Tuning a minibinder against a DUF192 domain-containing protein

Target, a DUF192 domain-containing protein from Eubacteriales (possibly one domain of it): MKEKIYIEGKVVEAYIADTFFKRLTGYMFRKKPHHEAILLKPCNSIHTFFMFFNIDVYLLDENMNVIKKIKNLTPWKILPPMKGVKYVLEVPAT

Starting minibinder, 94 residues: MEEVEIDWENDEEKIEMMEELARKLGGDDDEDGKILKSFDEERRKKFRKLALEVLRKKVDEARKKGGKIDSYELMILIFDALDEAFKRIVKEEQ

Predicted starting complex, target first:
Amino acid sequence: MKEKIYIEGKVVEAYIADTFFKRLTGYMFRKKPHHEAILLKPCNSIHTFFMFFNIDVYLLDENMNVIKKIKNLTPWKILPPMKGVKYVLEVPAT
Amino acid sequence: MEEVEIDWENDEEKIEMMEELARKLGGDDDEDGKILKSFDEERRKKFRKLALEVLRKKVDEARKKGGKIDSYELMILIFDALDEAFKRIVKEEQ
């Protein structure tokens, strides 16, 4: 399922990862992005294991407000549970 | 870019490895992840058997459409199969 999300003055179409395995998988094993963006819902921690490209990560509160943006997160990283974060939007970095 | 033949023992081991990876990478606060971690040996065995059945169907469908499945595509299908199997196991217990 996909939804349009307004972020930083832009509309992005995000794939909704709303199950454990969908949230876990994200962009894993994809040599090229298969979605414009992925919204992890609910989510307060992320990993980039088995990824082949960098992503921009938007950490969101329960009202979809941006708490923090992480640019160009490289593969093979873990961000452990982050306080106040309820959703995570992942966007392939350009 | 190797073609992958479905082999009962090899695919079962891959499912076990990917499930174990999922348990390690899943967020500590993920409620479905907690359910997965709570499976006893019997439920875990049933879950893995169901995931293998689902994987076989997904591989058959993918071969009919494009013919060839590389190692990365197989890993994607394994997580899709785990997702479907997990939903079924949880639904049966409601």

The target's site centres on a short helix carrying Phe20, Phe21, Lys22, Arg23 and Leu24, with loops contributing Thr19, Phe29, Phe49, Phe50 and Phe52, among others. The binder meets this aromatic, partly basic surface with four helices and a loop. All structures and effects on binding described here are computed, not measured.

Each mutant is compared with the parent sequence, the best design so far, and only changes predicted to improve it are carried forward.

Binder Gly33, in helix 2, only grazes target Phe20. Should Gly33Phe be avoided?

Prediction: No, it boosts binding, and this mutant becomes the parent sequence. The new ring packs against Phe20, probably covering exposed nonpolar surface. Binder Asp32 gains a hydrogen bond to the Phe20 backbone, while binder Leu25 loses touch with target His47.

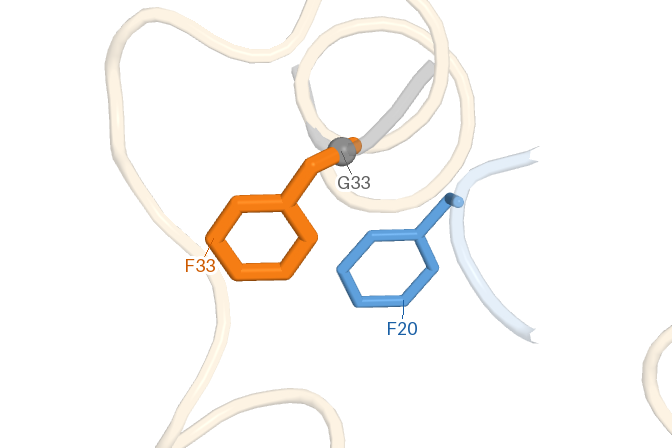
Gly33Phe beside target Phe20, with the old residue gray, the new one orange and the target blue. Dashes in these pictures mark polar contacts in a single prediction; the description keeps to bonds found in a majority of the models.

Binder Lys14, in helix 1, has no steady contact with the target. What does Lys14Leu do to binding?

Prediction: It weakens binding. Leucine makes no steady contact either, but binder Met18 loses target Phe29 and binder Phe79 loses target Leu24, suggesting an indirect effect on how the helices sit.

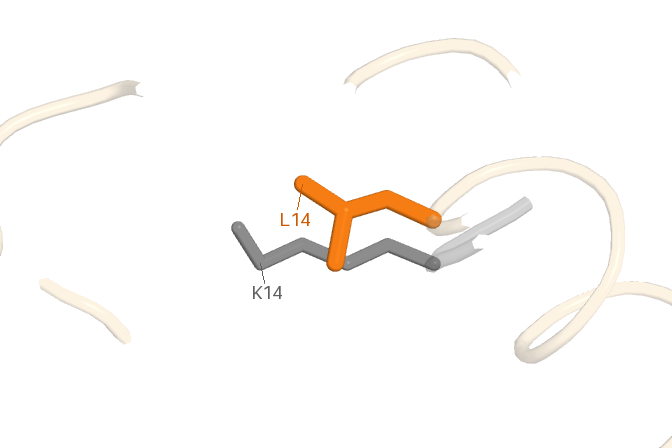
Lys14Leu, with no target residue near enough to draw.

Binder Tyr72, in helix 4, rests against target Phe29, Lys31 and Phe52. Is Tyr72Leu bad news for binding?

Prediction: Neither good nor bad, so tyrosine stays. Leucine reaches the same partners, although binder Met18 loses Phe29. A sizeable nonpolar side chain apparently serves here without a ring or hydroxyl.

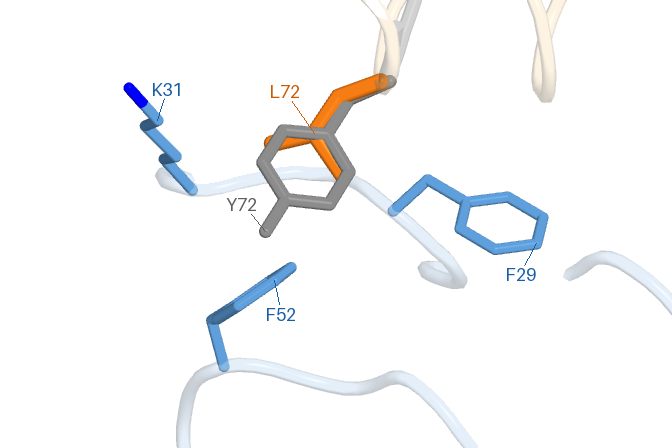
Tyr72Leu with target Phe29, Lys31 and Phe52.

Binder Asp32, in helix 2, touches target Phe20, hydrogen bonds to its backbone and forms a salt bridge with target Arg23. Would Asp32Val hurt how the binder sticks?

Prediction: Yes, badly. The binder can no longer be placed reliably on the target. A likely reason is that valine's side chain has no oxygen to accept the backbone hydrogen bond.

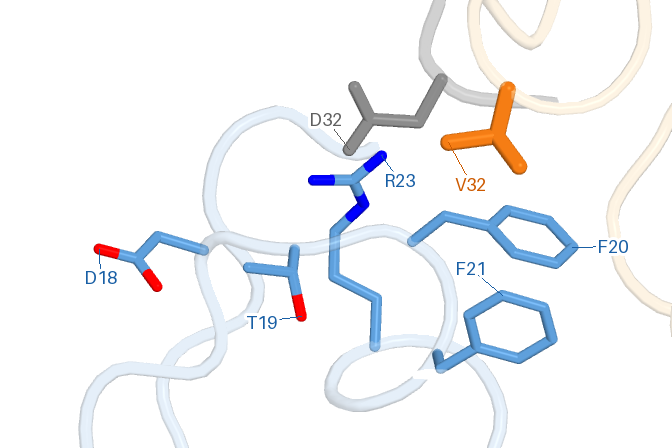
Asp32Val with target Asp18, Thr19, Phe20, Phe21 and Arg23.

Binder Asp83, in helix 4, hydrogen bonds to target Thr19 and lies against Phe21 and Lys22. What is the expected outcome of Asp83Asn?

Prediction: Diminished binding. Asparagine keeps the same contacts, so they do not explain the drop. Losing a negative charge near target Lys22 may be the cost.

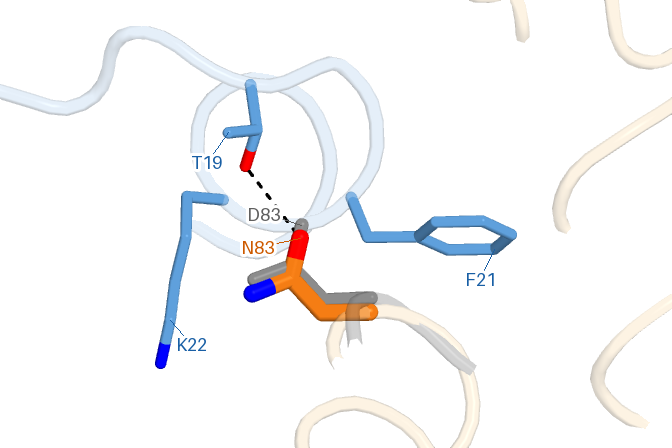
Asp83Asn with target Thr19, Phe21 and Lys22.

Binder Leu21, in helix 1, leans on target Phe50. Would Leu21Gln tighten or loosen the grip?

Prediction: Loosen it. Glutamine only brushes Phe50, and binder Met18 loses target Phe29. A polar amide is probably a poorer partner for the ring.

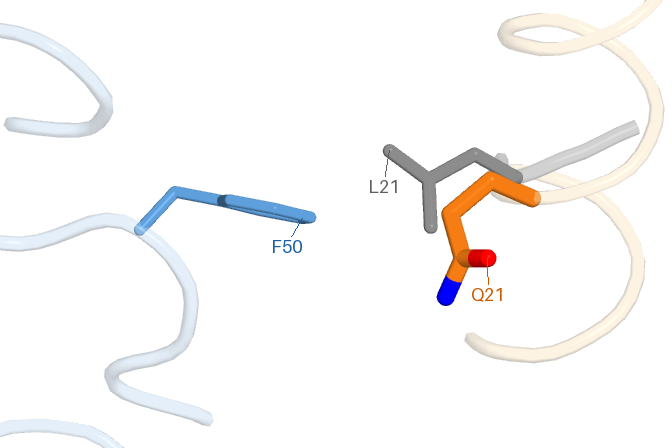
Leu21Gln beside target Phe50.

Binder Asp30, in the loop after helix 1, touches target Phe20 and forms a salt bridge with Arg23. Should Asp30Trp be avoided?

Prediction: Yes, binding drops sharply, and no trustworthy model of the complex emerges. Tryptophan cannot form the salt bridge and may be too bulky for this spot.

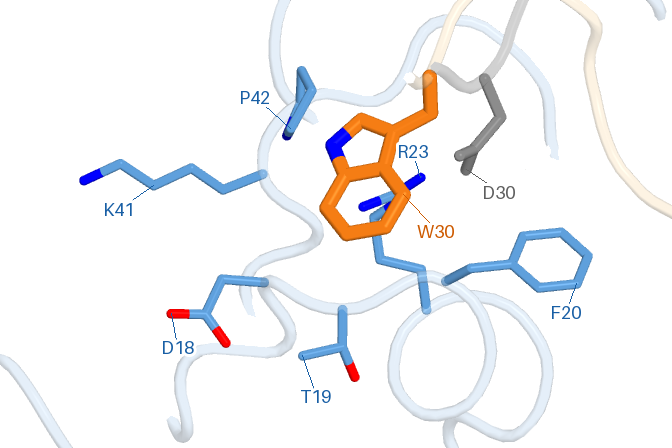
Asp30Trp with nearby target residues, including Phe20 and Arg23.

Binder Gly26, in the same loop, lightly touches target Phe20 and Leu24. What does Gly26Phe do to binding?

Prediction: It weakens binding greatly. The ring packs against both residues and binder Leu25 gains target Ile78, but binder Met18, Leu21 and Ala22 lose target Phe29, Phe50 and Phe21, respectively. The added bulk seems to lever helix 1 out of place.

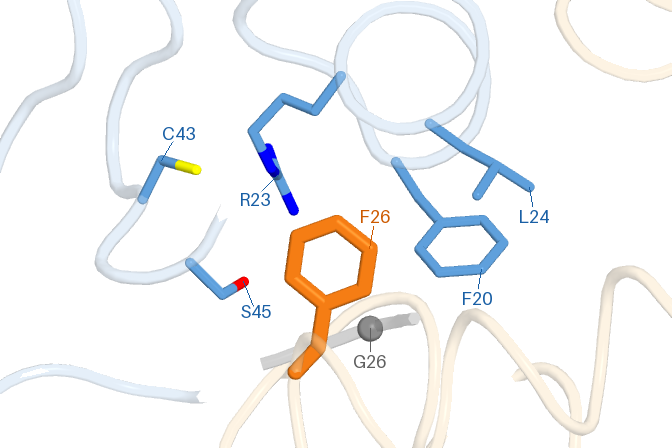
Gly26Phe, with the old binder laid onto the new pose, near target Phe20, Arg23, Leu24, Cys43 and Ser45.

Binder Asp30 still sits against target Phe20 and pairs with Arg23. Is Asp30Glu bad news for binding?

Prediction: Yes, very bad news. The binder's placement becomes uncertain even though the charge is kept. Since glutamate and tryptophan are both larger, the loop may depend on aspartate's short reach.

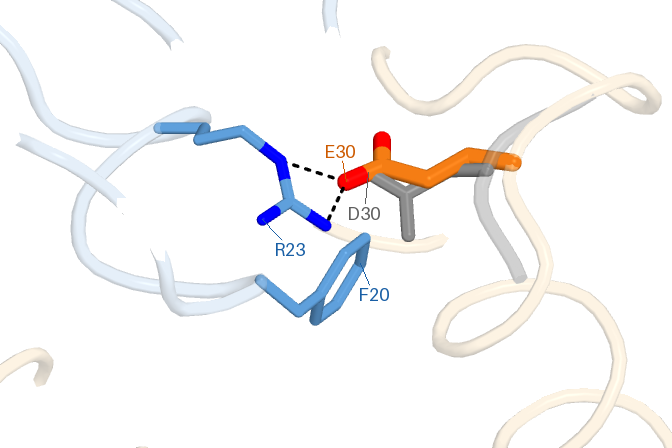
Asp30Glu with target Phe20 and Arg23.

Binder Ala22, in helix 1, contacts target Phe20 and Phe21. What is the expected outcome of Ala22Val?

Prediction: Greatly diminished binding. Valine keeps both rings and adds target Leu24, but binder Leu36 loses Phe20 and binder Phe79 loses Phe21. The branched side chain probably crowds a space that alanine already fills.

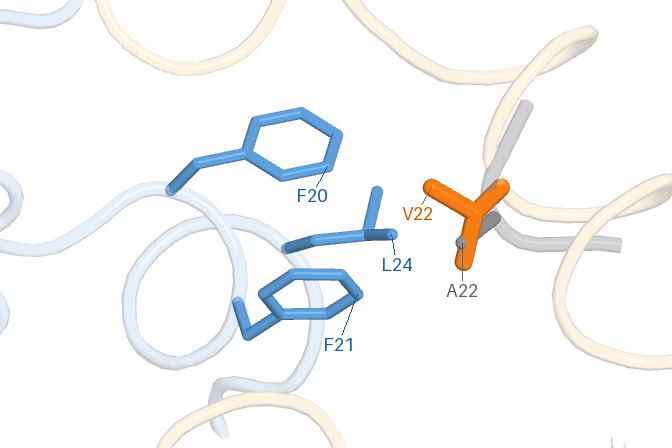
Ala22Val with target Phe20, Phe21 and Leu24.

Binder Leu82, in helix 4, packs against target Phe21. Would Leu82Ile tighten or loosen the grip?

Prediction: Loosen it severely, leaving no dependable bound arrangement. Isoleucine is the same size but branches closer to the backbone, which may spoil the fit around Phe21.

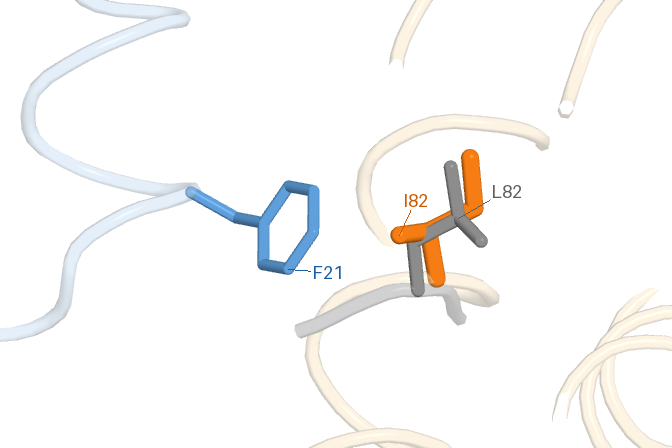
Leu82Ile beside target Phe21.

Binder Tyr72 spans target Phe29, Lys31 and Phe52 in the parent sequence. Would Tyr72Val hurt how the binder sticks?

Prediction: Yes, a great deal. Valine retains only Phe29. Leucine kept the whole patch and was tolerated, so valine is probably too short.

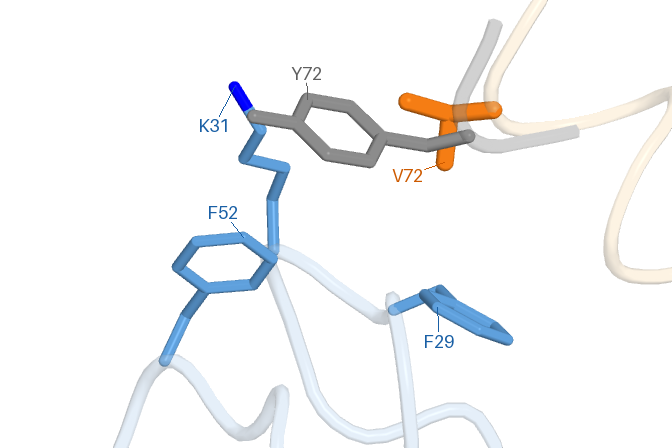
Tyr72Val with target Phe29, Lys31 and Phe52.

Binder Asp83 hydrogen bonds to target Thr19 and touches Phe21 and Lys22. Should Asp83Gln be avoided?

Prediction: Yes, binding falls steeply, and the complex cannot be modelled with confidence. Glutamine removes the charge, as asparagine did, and its extra length may also disrupt the bond to Thr19.

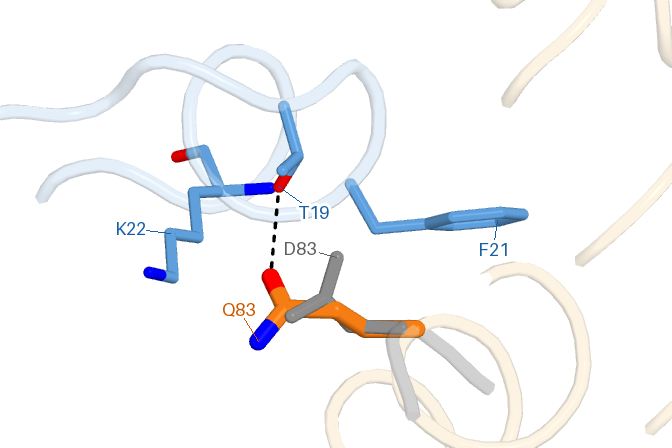
Asp83Gln with target Thr19, Phe21 and Lys22.

Binder Lys87, in helix 4, lies near another positive charge, target Lys22. What does Lys87Arg do to binding?

Prediction: Nothing notable, and lysine stays. Arginine adds a contact with target Thr19 but presumably leaves any repulsion from Lys22 unrelieved.

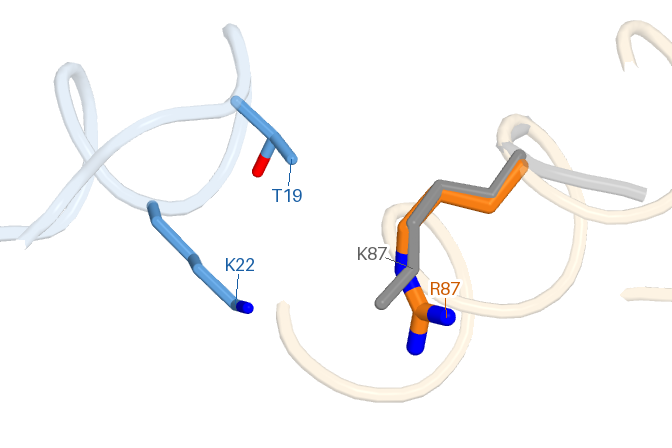
Lys87Arg with target Thr19 and Lys22.

Binder Asp32 touches target Phe20, bonds to its backbone and pairs with Arg23. Is Asp32Glu bad news for binding?

Prediction: No, it is good news, and the change joins Gly33Phe in the parent sequence. Glutamate keeps the backbone hydrogen bond and packs against target Thr19, giving up the Phe20 packing and the salt bridge. Binder Leu25 regains target His47. Taken with the valine mutant, this suggests that the hydrogen bond matters more here than the salt bridge.

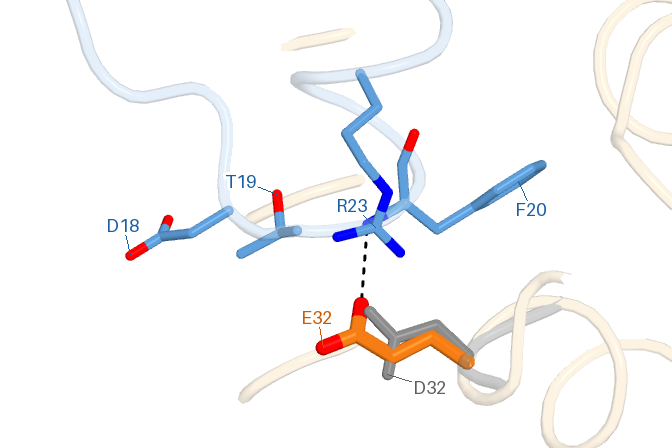
Asp32Glu with target Asp18, Thr19, Phe20 and Arg23.

In the new parent sequence, binder Lys14 still has no lasting target contact. Would Lys14Leu hurt binding in this setting?

Prediction: Yes, it hurts again. Leucine finds no target partner, and this time binder Ala22 loses target Phe21. The cause is unclear, though a shift in helix 1 is plausible.

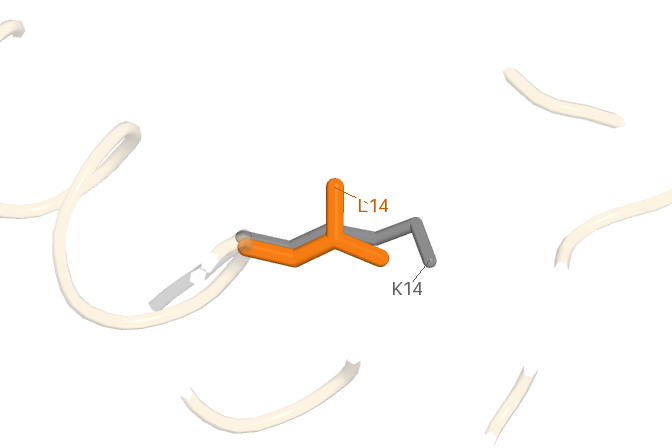
Lys14Leu, with no target residue within drawing range.

Binder Leu36, in helix 2, now rests against target Phe20 and Phe21. What is the expected outcome of Leu36Ile?

Prediction: Much weaker binding. Isoleucine touches both rings, but binder Ala22 loses Phe21. That hardly explains so large a drop; branching near the backbone may also strain the helix or its packing.

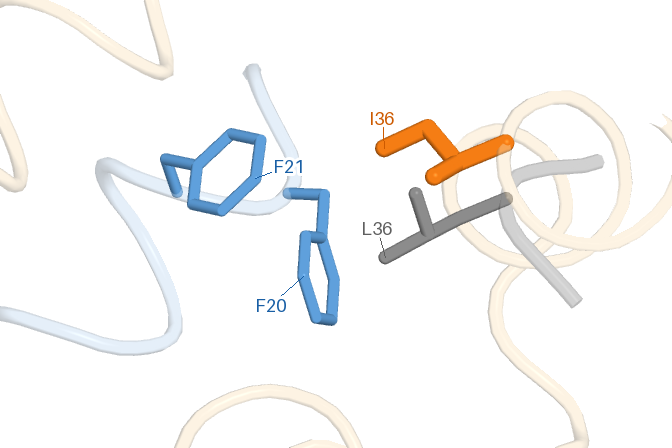
Leu36Ile with target Phe20 and Phe21.

Binder Leu52, in helix 3, makes no consistent contact with the target. Would Leu52Arg tighten or loosen the grip?

Prediction: Neither, so leucine stays. Arginine also has no steady target contact, which probably explains the tolerance, although binder Phe79 loses target Phe21.

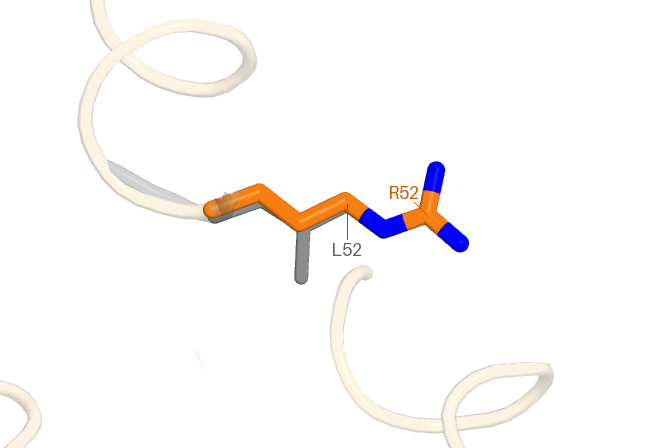
Leu52Arg, with no target residue close enough to show.

Binder Leu21 still lies against target Phe50. Should Leu21Gln be avoided now that the binder carries Glu32?

Prediction: Yes, binding drops again. Glutamine does pack against Phe50 this time, but binder Met18 loses target Phe29 and binder Ala22 loses target Phe21. Both glutamine mutants suggest that leucine helps seat helix 1.

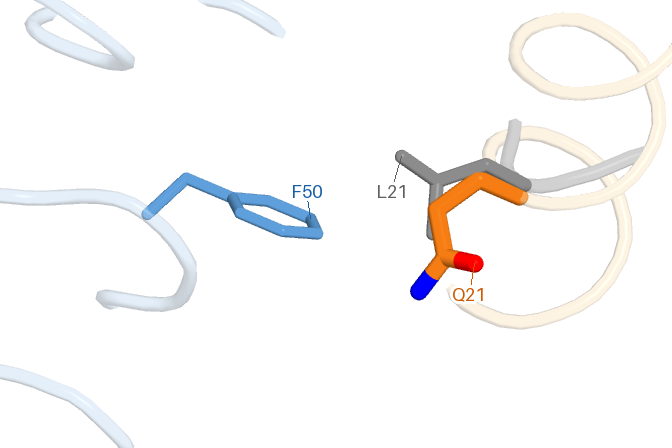
Leu21Gln next to target Phe50.

The best design carries Gly33Phe and Asp32Glu, has a confidently modelled interface and is predicted to bind better than the start: MEEVEIDWENDEEKIEMMEELARKLGGDDDEEFKILKSFDEERRKKFRKLALEVLRKKVDEARKKGGKIDSYELMILIFDALDEAFKRIVKEEQ

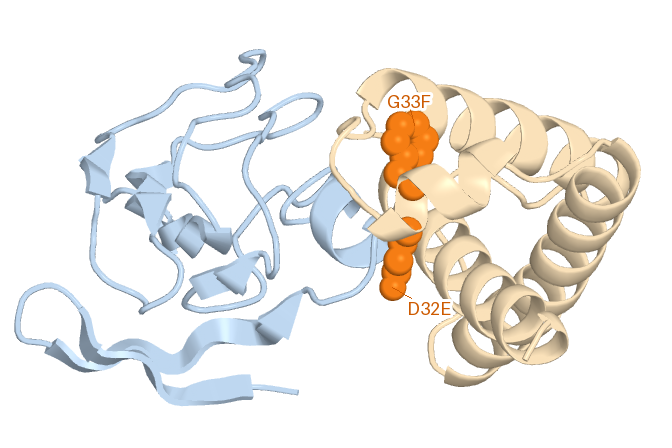
The final complex, with the target pale blue, the binder pale orange and the changed side chains, Glu32 and Phe33, as orange spheres.

The predictions favor a close nonpolar fit around target Phe20 and Phe21, supplied by binder Ala22, Phe33, Leu36, Phe47, Phe79, Leu82 and Phe86. A ring helps at binder position 33, whereas positions 22 and 26 appear to need small residues. Farther out, the predictions favor binder Leu21 against target Phe50, and tyrosine or leucine at binder position 72 to reach target Phe29, Lys31 and Phe52.

Around this core they favor acids of particular lengths: binder Asp30 for target Arg23, binder Glu32 for the target's Phe20 backbone, and binder Asp83 for target Thr19 and Lys22. On the binder, they argue against isoleucine at 36 or 82, valine at 22, 32 or 72, added bulk at 26 or 30, and amides at 21 or 83. They also prefer lysine to leucine at position 14, even though neither makes steady contact with the target.